The target was the PDZ domain of human PDZ and LIM domain protein 5.

Target sequence: SNYSVSLVGPAPWGFRLQGGKDFNMPLTISSLKDGGKAAQANVRIGDVVLSIDGINAQGMTHLEAQNKIKGCTGSLNMTLQRAS

Starting nanobody, numbered sequentially along the chain: EVQLVESGGGVVQPGRSLRLSCAASGFTIRDSLMHWVRQAPGKGLEWIGNIEKGRPILYNPSLKSLVTISRDDSTNTLYLQMNSLRAEDTAIYYCARTEPDDDDSFLSGLPTYWGKGTLVTVSS

Folding the sequences together gives this model.
Amino acid sequence: SNYSVSLVGPAPWGFRLQGGKDFNMPLTISSLKDGGKAAQANVRIGDVVLSIDGINAQGMTHLEAQNKIKGCTGSLNMTLQRAS
Amino acid sequence: EVQLVESGGGVVQPGRSLRLSCAASGFTIRDSLMHWVRQAPGKGLEWIGNIEKGRPILYNPSLKSLVTISRDDSTNTLYLQMNSLRAEDTAIYYCARTEPDDDDSFLSGLPTYWGKGTLVTVSS
């Protein structure tokens, strides 16, 4: 199922990404910092990032996604797909 | 000196299983973010999965039912178990590491150090 989160800035956001178009893998939450912003917002390891601040993340390379997230300072808004 | 040495590749028949090994030296794999990545002939990289202390092993969803990643901390060795191999699994298989960064690097799991790879050829 798909869901949205809004993390209040500033970074760090408390998650790590893996995957991207350049790795033939969906952008995926690979770790969470215990007690971090993403964990508190109920993000889970294995969730697929669908959008970053309203921009479609499907088709981004790993570095493109990282740079988009690094450009978010006041808040980070994501839509994600959780494994059913 | 950091080294990653993959082994266990070779020619195997379709339908068989194969376990690849990656012997690590110069660092402790238990404390590292470690990956398996493959590249089939004429294709781009395909990330298989990773392992890091204190969290579940993460797999590429398209490969999740076909592979198992494990490690042996006493021998500092990473493993990739592959089952029901098919011709499309023919590839160079790489062991890789994301070297430690400051805490801001939580945003990236990009591999920063790569082994030389081991070739797996699935052919009848």

All structures, and every gain, loss or lack of change described here, were computed rather than measured.

In round 1, G109W+L110I in CDR3 was predicted to be deleterious. Gly109 had formed a backbone hydrogen bond with target Leu17, and Leu110 had rested against target Phe23 and His62. The edited nanobody could not be placed reliably. Tryptophan may have been too bulky where the backbones met, although its effect was not isolated.

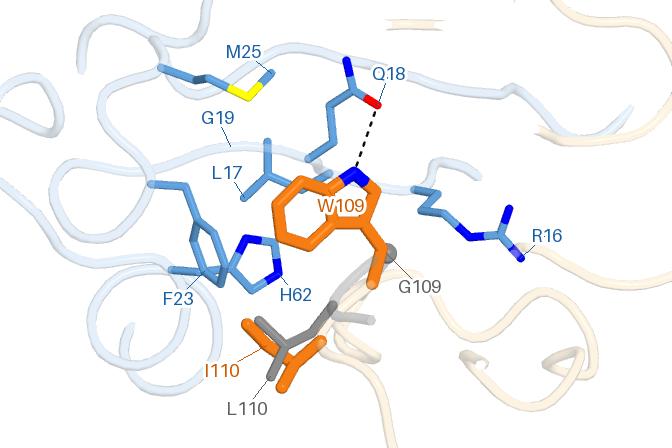
G109W+L110I near target Leu17, Phe23 and His62, with old side chains gray, new ones orange and target residues blue. Each close-up shows one of several predicted models, with close polar atoms joined by dashes; the discussion ignores those that don't recur across predictions.

Round 2 applied L107V+G109D, with a neutral predicted effect. Val107 touched target Gln66 and Ile69 in place of Lys70. Asp109 kept the backbone bond and added a salt bridge to target Arg16 and a hydrogen bond to Ser30. Binder Glu52 lost its own bridge to Arg16, possibly offsetting the gain. The starting design remained the current lead.

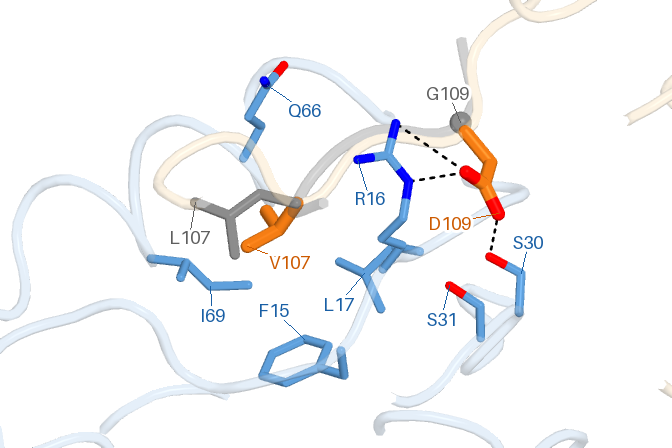
L107V+G109D with target Arg16, Ser30, Gln66 and Ile69.

I29V+L107V+G109D, in round 3, was predicted to be beneficial and became the current lead. Asp109 again replaced binder Glu52 as the partner of target Arg16, which Val107 now also touched. Only I29V distinguished this design from the previous one, yet neither residue at that CDR1 position contacted the target steadily, so the contacts did not explain its contribution.

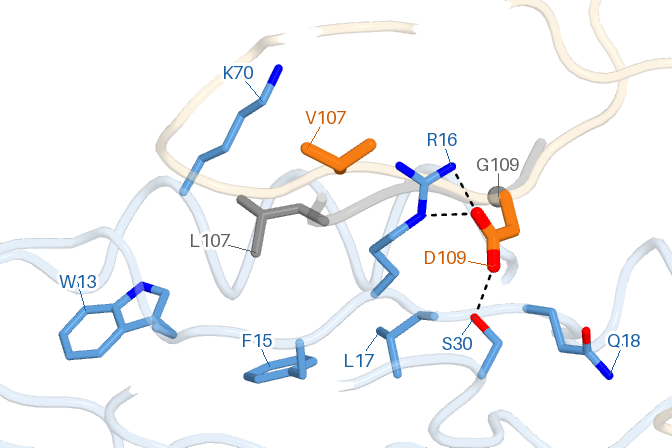
L107V+G109D beside target Arg16, Leu17 and Ser30.

For round 4, R55Y+S105F+V107E was predicted to be strongly deleterious. Arg55 in CDR2 had hydrogen-bonded to the backbone of target Ser30, Ser105 had grazed target Pro12, and Val107 had lain against target Arg16. No dependable model of the new complex emerged, and no single edit could be blamed.

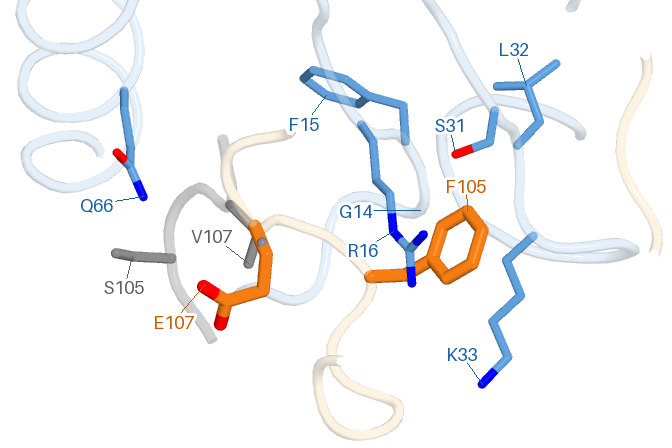
S105F+V107E near target Phe15, Arg16 and Lys33, with the old binder laid onto the new pose.

The prediction for L58Y+D104W+L110K in round 5 was neutral, and the edits were dropped. Trp104 spread across target residues 14–16 and 31–33, Tyr58 reached target Met25 and Thr28, and Lys110 kept leucine's partners. Framework residues Trp47 and Asn60, however, lost hydrogen bonds to the target backbone at Phe23 and Asn24, which may have cancelled the added aromatic packing.

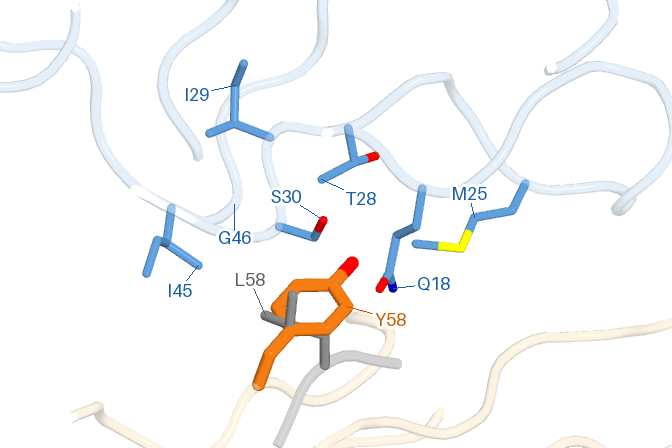
L58Y among target Gln18, Met25, Thr28 and Ile45.

In round 6, S105D+L110K was predicted to be slightly beneficial and was carried forward. Asp105 only brushed target Ala11 and Pro12. Lys110 lay against target Phe23 and His62 as leucine had, presumably through the hydrocarbon part of its side chain. These nearly unchanged contacts offered no clear reason for the small gain.

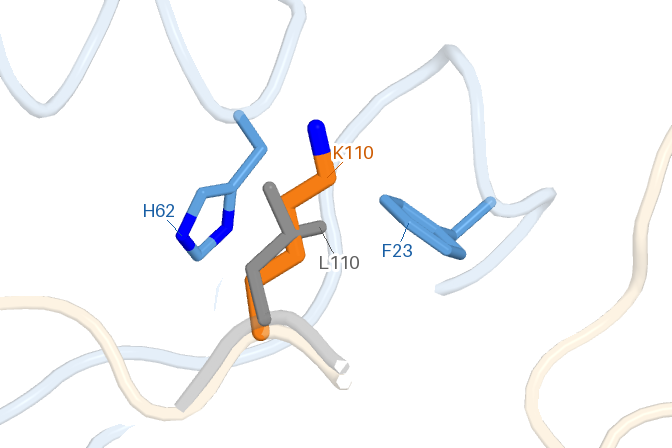
L110K beside target Phe23 and His62.

Round 7 restored starting residues through D105S+V107L+D109G, a combination predicted to be deleterious. Gly109 retained the backbone bond to target Leu17 but had no side chain to engage Arg16 or Ser30. Leu107 added a backbone bond to target Phe15, while Ser105 stayed peripheral. Removing acidic groups near a basic part of the target may have contributed.

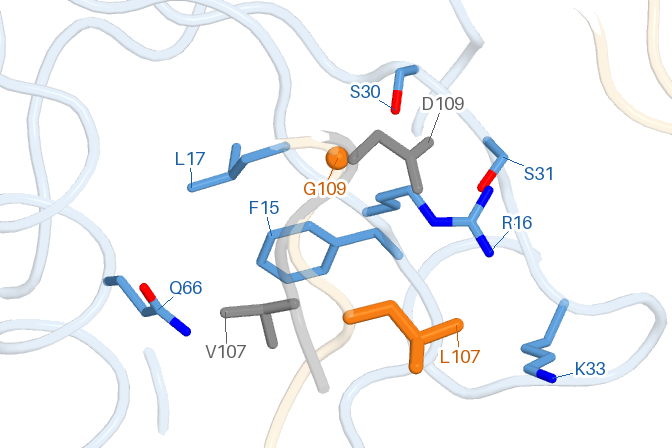
V107L+D109G with target Phe15, Arg16, Leu17 and Ser30.

V107L+D109G+K110L was predicted to be neutral in round 9's predecessor, as follows.

Correction-free ordering aside, round 8 itself tested D103E+D104I+D109W, which was predicted to be strongly deleterious. Asp103 and Asp104 had made little or no contact, whereas Asp109 had bonded to target Arg16, Leu17 and Ser30. As in round 1, a design carrying Trp109 had no reliable placement, consistent with limited room there.

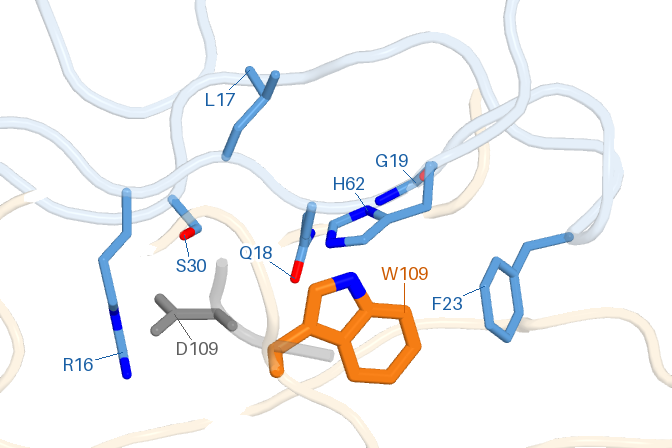
D109W near target Arg16, Leu17, Gln18 and Ser30.

Round 9, not its predecessor, was the one that tested V107L+D109G+K110L, and its neutral prediction left the current lead unchanged. The Asp109 side-chain bonds disappeared, but Leu107 settled among target Phe15, Leu17, Gln66, Ile69 and Lys70, between strand and helix. This packing may have compensated, along with new hydrogen bonds from binder His35 and Glu46 to target Gln18 and Asn24.

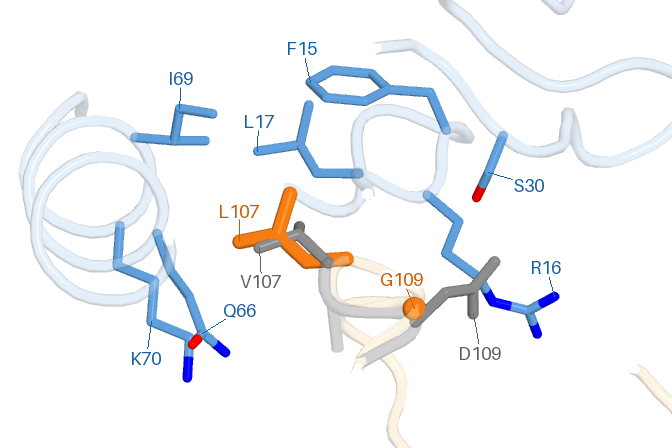
V107L+D109G with target Phe15, Arg16, Ile69 and Lys70.

A neutral prediction also followed R55G+V107L+D109G in round 10, and the edits were not kept. Leu107 occupied the same groove, while Gly55 gave up the bond to target Ser30. Nearby, binder Glu52 and Pro56 gained contacts with target Ser31 and Ile45, respectively, suggesting that CDR2 could adjust to losing its arginine.

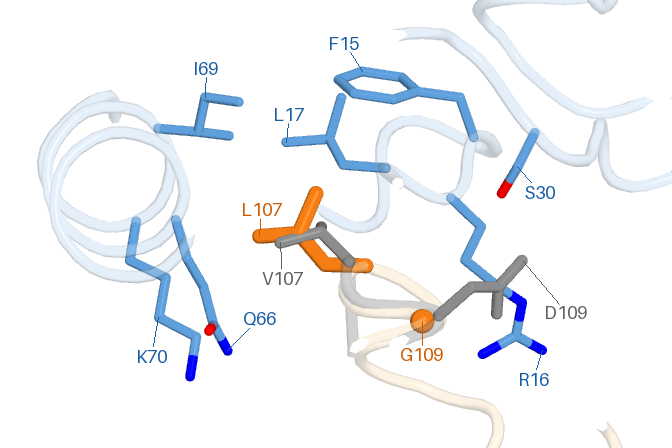
V107L+D109G amid target Leu17, Ser30, Gln66 and Ile69.

In round 11, R55G+F106Y+V107L was predicted to be deleterious. Tyr106 extended beyond target Arg16 to Gly14, Phe15, Leu32 and Lys33, and Leu107 reached the helix. Meanwhile, position 55 disengaged, and binder Leu58 and Ser108 lost their packing against target Gln18 and His62. Broader contact around the tyrosine thus did not yield a better design.

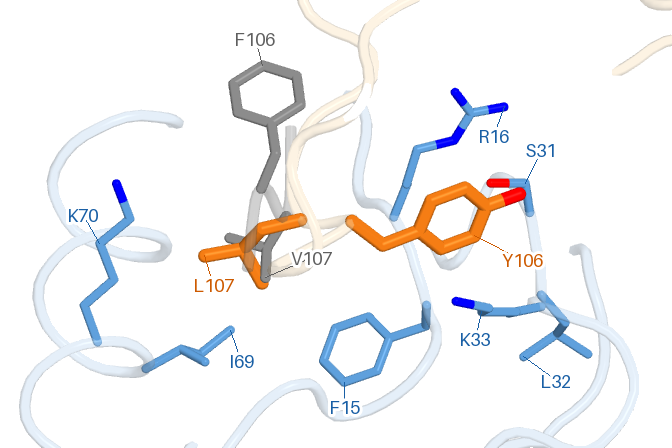
F106Y+V107L with target Phe15, Arg16, Lys33 and Ile69.

Round 12 introduced D104L+D105W+V107R, and the predicted effect was deleterious. Trp105 leaned on target Ala11 and Pro12, but Leu104 made only glancing contacts. Arg107 lost valine's backbone bond to target Leu17 and sat near the positive charge of Arg16. Disrupted backbone pairing and repulsion, with fewer aspartates to temper it, were plausible causes.

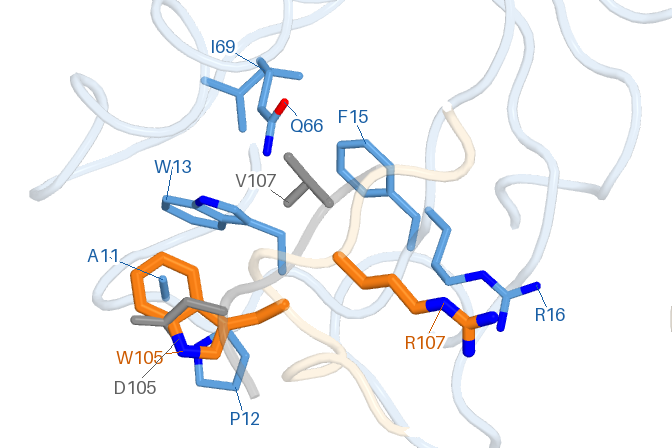
D105W+V107R near target Ala11, Pro12 and Arg16.

P56S+F106R, in round 13, was predicted to be strongly beneficial and became the current lead. Ser56 had no stable contact. Arg106 lay against target Arg16, as phenylalanine had, and added a backbone hydrogen bond to it despite their like charges. Binder Asp103 also gained a backbone bond to Arg16, Ser108 reached target Gln66, and Asp109 bonded to target Ser31. The surrounding aspartates may have accommodated the new charge in a better-fitting loop, although neither edit was tested alone.

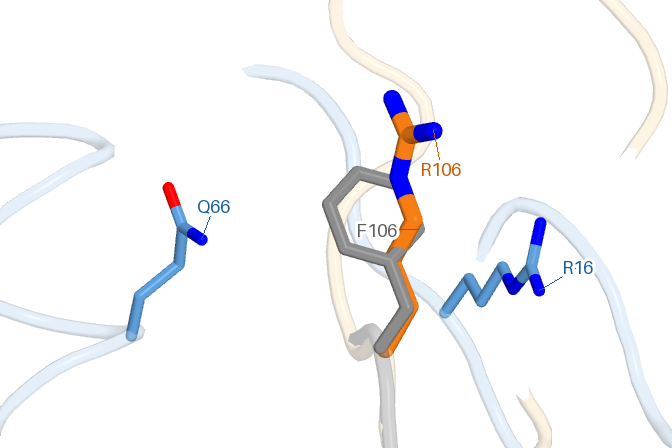
F106R beside target Arg16 and Gln66.

For round 14, N50L+R55L+D109R gave a strongly deleterious prediction, with no trustworthy arrangement of the complex. Asn50 had hydrogen-bonded to target Gln18, and Arg55 to the backbone of target Leu32, roles that leucine side chains could not fill. Reversing the charge of the residue paired with target Arg16 probably added to the damage.

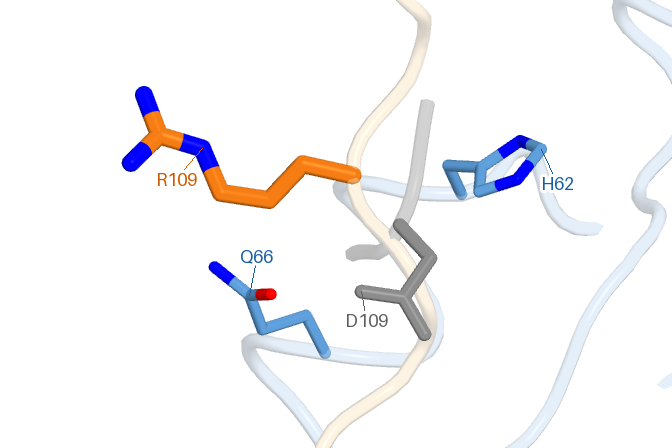
D109R with target His62 and Gln66, the old binder being superposed on the new pose.

In round 15, L58M+D109V was predicted to be strongly deleterious. Met58 kept leucine's contacts and added target Met25 and Thr28. Val109 preserved the packing and backbone bond but lost the salt bridge to target Arg16 and the hydrogen bonds to Ser30 and Ser31. A branched, nonpolar side chain likely suited this polar patch poorly.

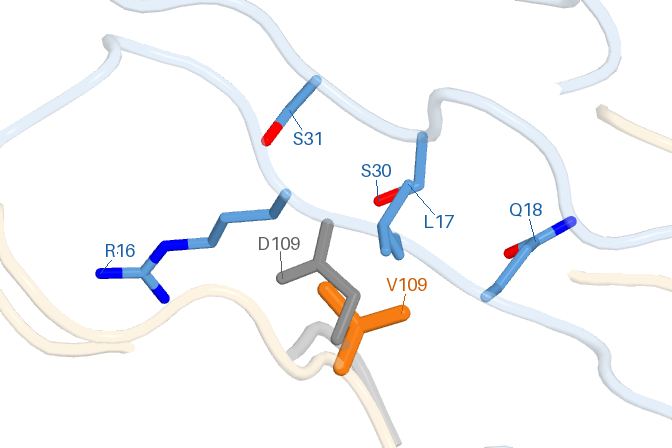
D109V among target Arg16, Ser30 and Ser31.

The round 16 edits, D101Y+D104I+R106Y, were predicted to be strongly deleterious. Asp101 and Asp104 had formed salt bridges with target Arg16 and Lys33 in the current lead, whereas their replacements offered only packing. Tyr106 made faint contact, and the interactions gained in round 13 vanished. A restored bridge from binder Glu52 to target Arg16 apparently could not compensate.

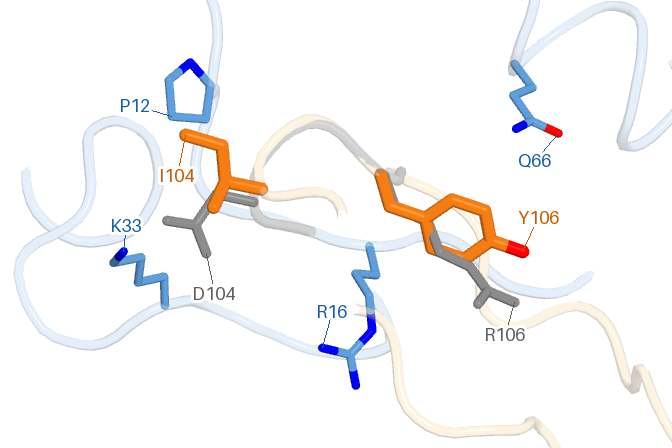
D104I+R106Y with target Pro12, Arg16 and Lys33.

Round 17 tested L58Y+D105E+K110Y, which was predicted to be deleterious. Position 58 shifted from target Gln18 and Ser30 to Ile45 and Gly46, and Tyr110 kept target Phe23 but lost His62. Glu105 remained marginal. Either tyrosine might have been responsible, as each gave up an established contact.

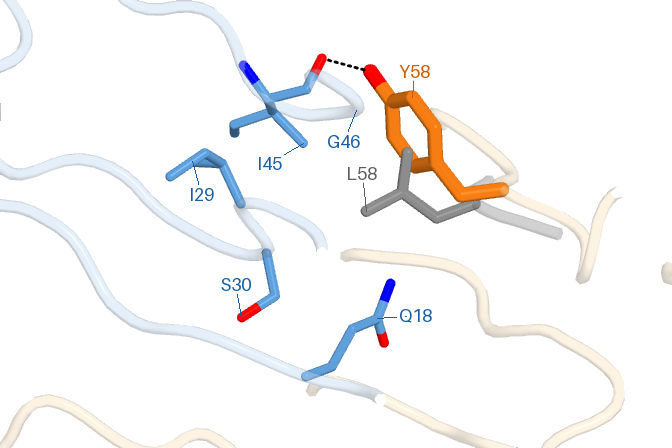
L58Y near target Gln18, Ser30, Ile45 and Gly46.

A strongly deleterious effect was predicted for R106Y+D109G in round 18. Both replaced residues had engaged target Arg16, and the variant could not be positioned with confidence. Gly109 had been tolerated only alongside Leu107, and not always then, so its cost probably depended on the rest of the loop.

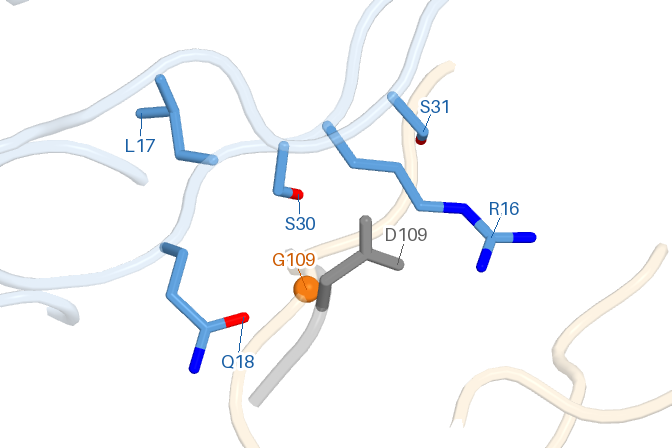
D109G with target Arg16, Leu17, Ser30 and Ser31.

In round 19, R55G+R106F+K110L was predicted to be strongly deleterious. Gly55 lost target Leu32 and Ile45, and binder Ser108 lost target Gln66, while Phe106 and Leu110 kept their predecessors' partners. These modest changes did not fully explain the drop. R55G and K110L had each appeared in neutral variants, which pointed tentatively to the loss of Arg106.

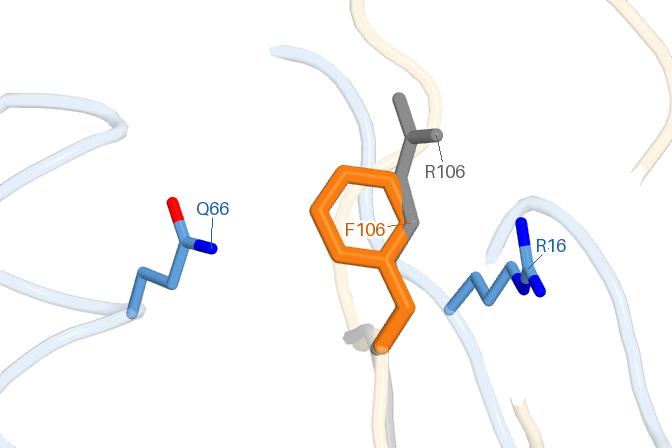
R106F beside target Arg16 and Gln66.

The best design came from round 13 and carried I29V+P56S+S105D+F106R+L107V+G109D+L110K. Together these edits were predicted to be strongly beneficial relative to the start, with moderate confidence in the modelled interface.

Final sequence: EVQLVESGGGVVQPGRSLRLSCAASGFTVRDSLMHWVRQAPGKGLEWIGNIEKGRSILYNPSLKSLVTISRDDSTNTLYLQMNSLRAEDTAIYYCARTEPDDDDDRVSDKPTYWGKGTLVTVSS

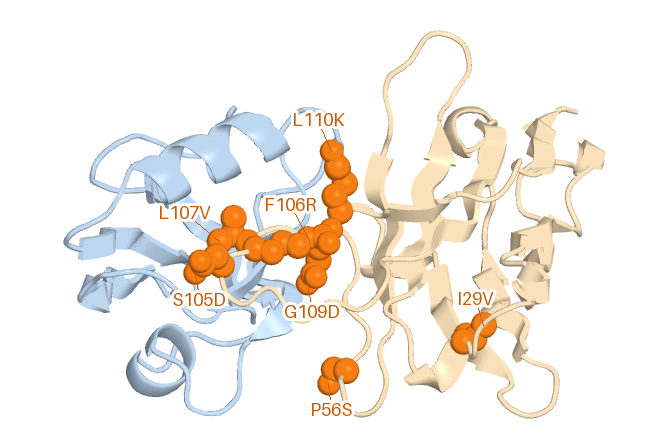
The whole final complex, with the target pale blue, the binder pale orange and side chains differing from the start as orange spheres.

Overall, the predictions favored a CDR3 whose backbone paired with target Leu17 through positions 107 and 109. Position 107 suited valine or, in some settings, leucine. Position 109 did best as aspartate, facing target Arg16, Ser30 and Ser31. Arg106 was favored within an acidic loop, where Asp101 and Asp104 bridged to target Arg16 and Lys33. Ser108 hydrogen-bonded to target His62, and lysine or leucine at 110 spanned target Phe23 and His62.

Outside CDR3, binder Leu45, Glu46, Trp47 and Asn60, which were never varied, held the target's Phe23–Met25 loop, while polar Asn50 and aliphatic Leu58 met target Gln18. Although edits were always tested in combination, the predictions disfavored designs with a charge at 107, with tryptophan, valine or arginine at 109, or with hydrophobic residues replacing the salt-bridging aspartates. They also gave no reward for enlarging the interface with extra aromatic side chains.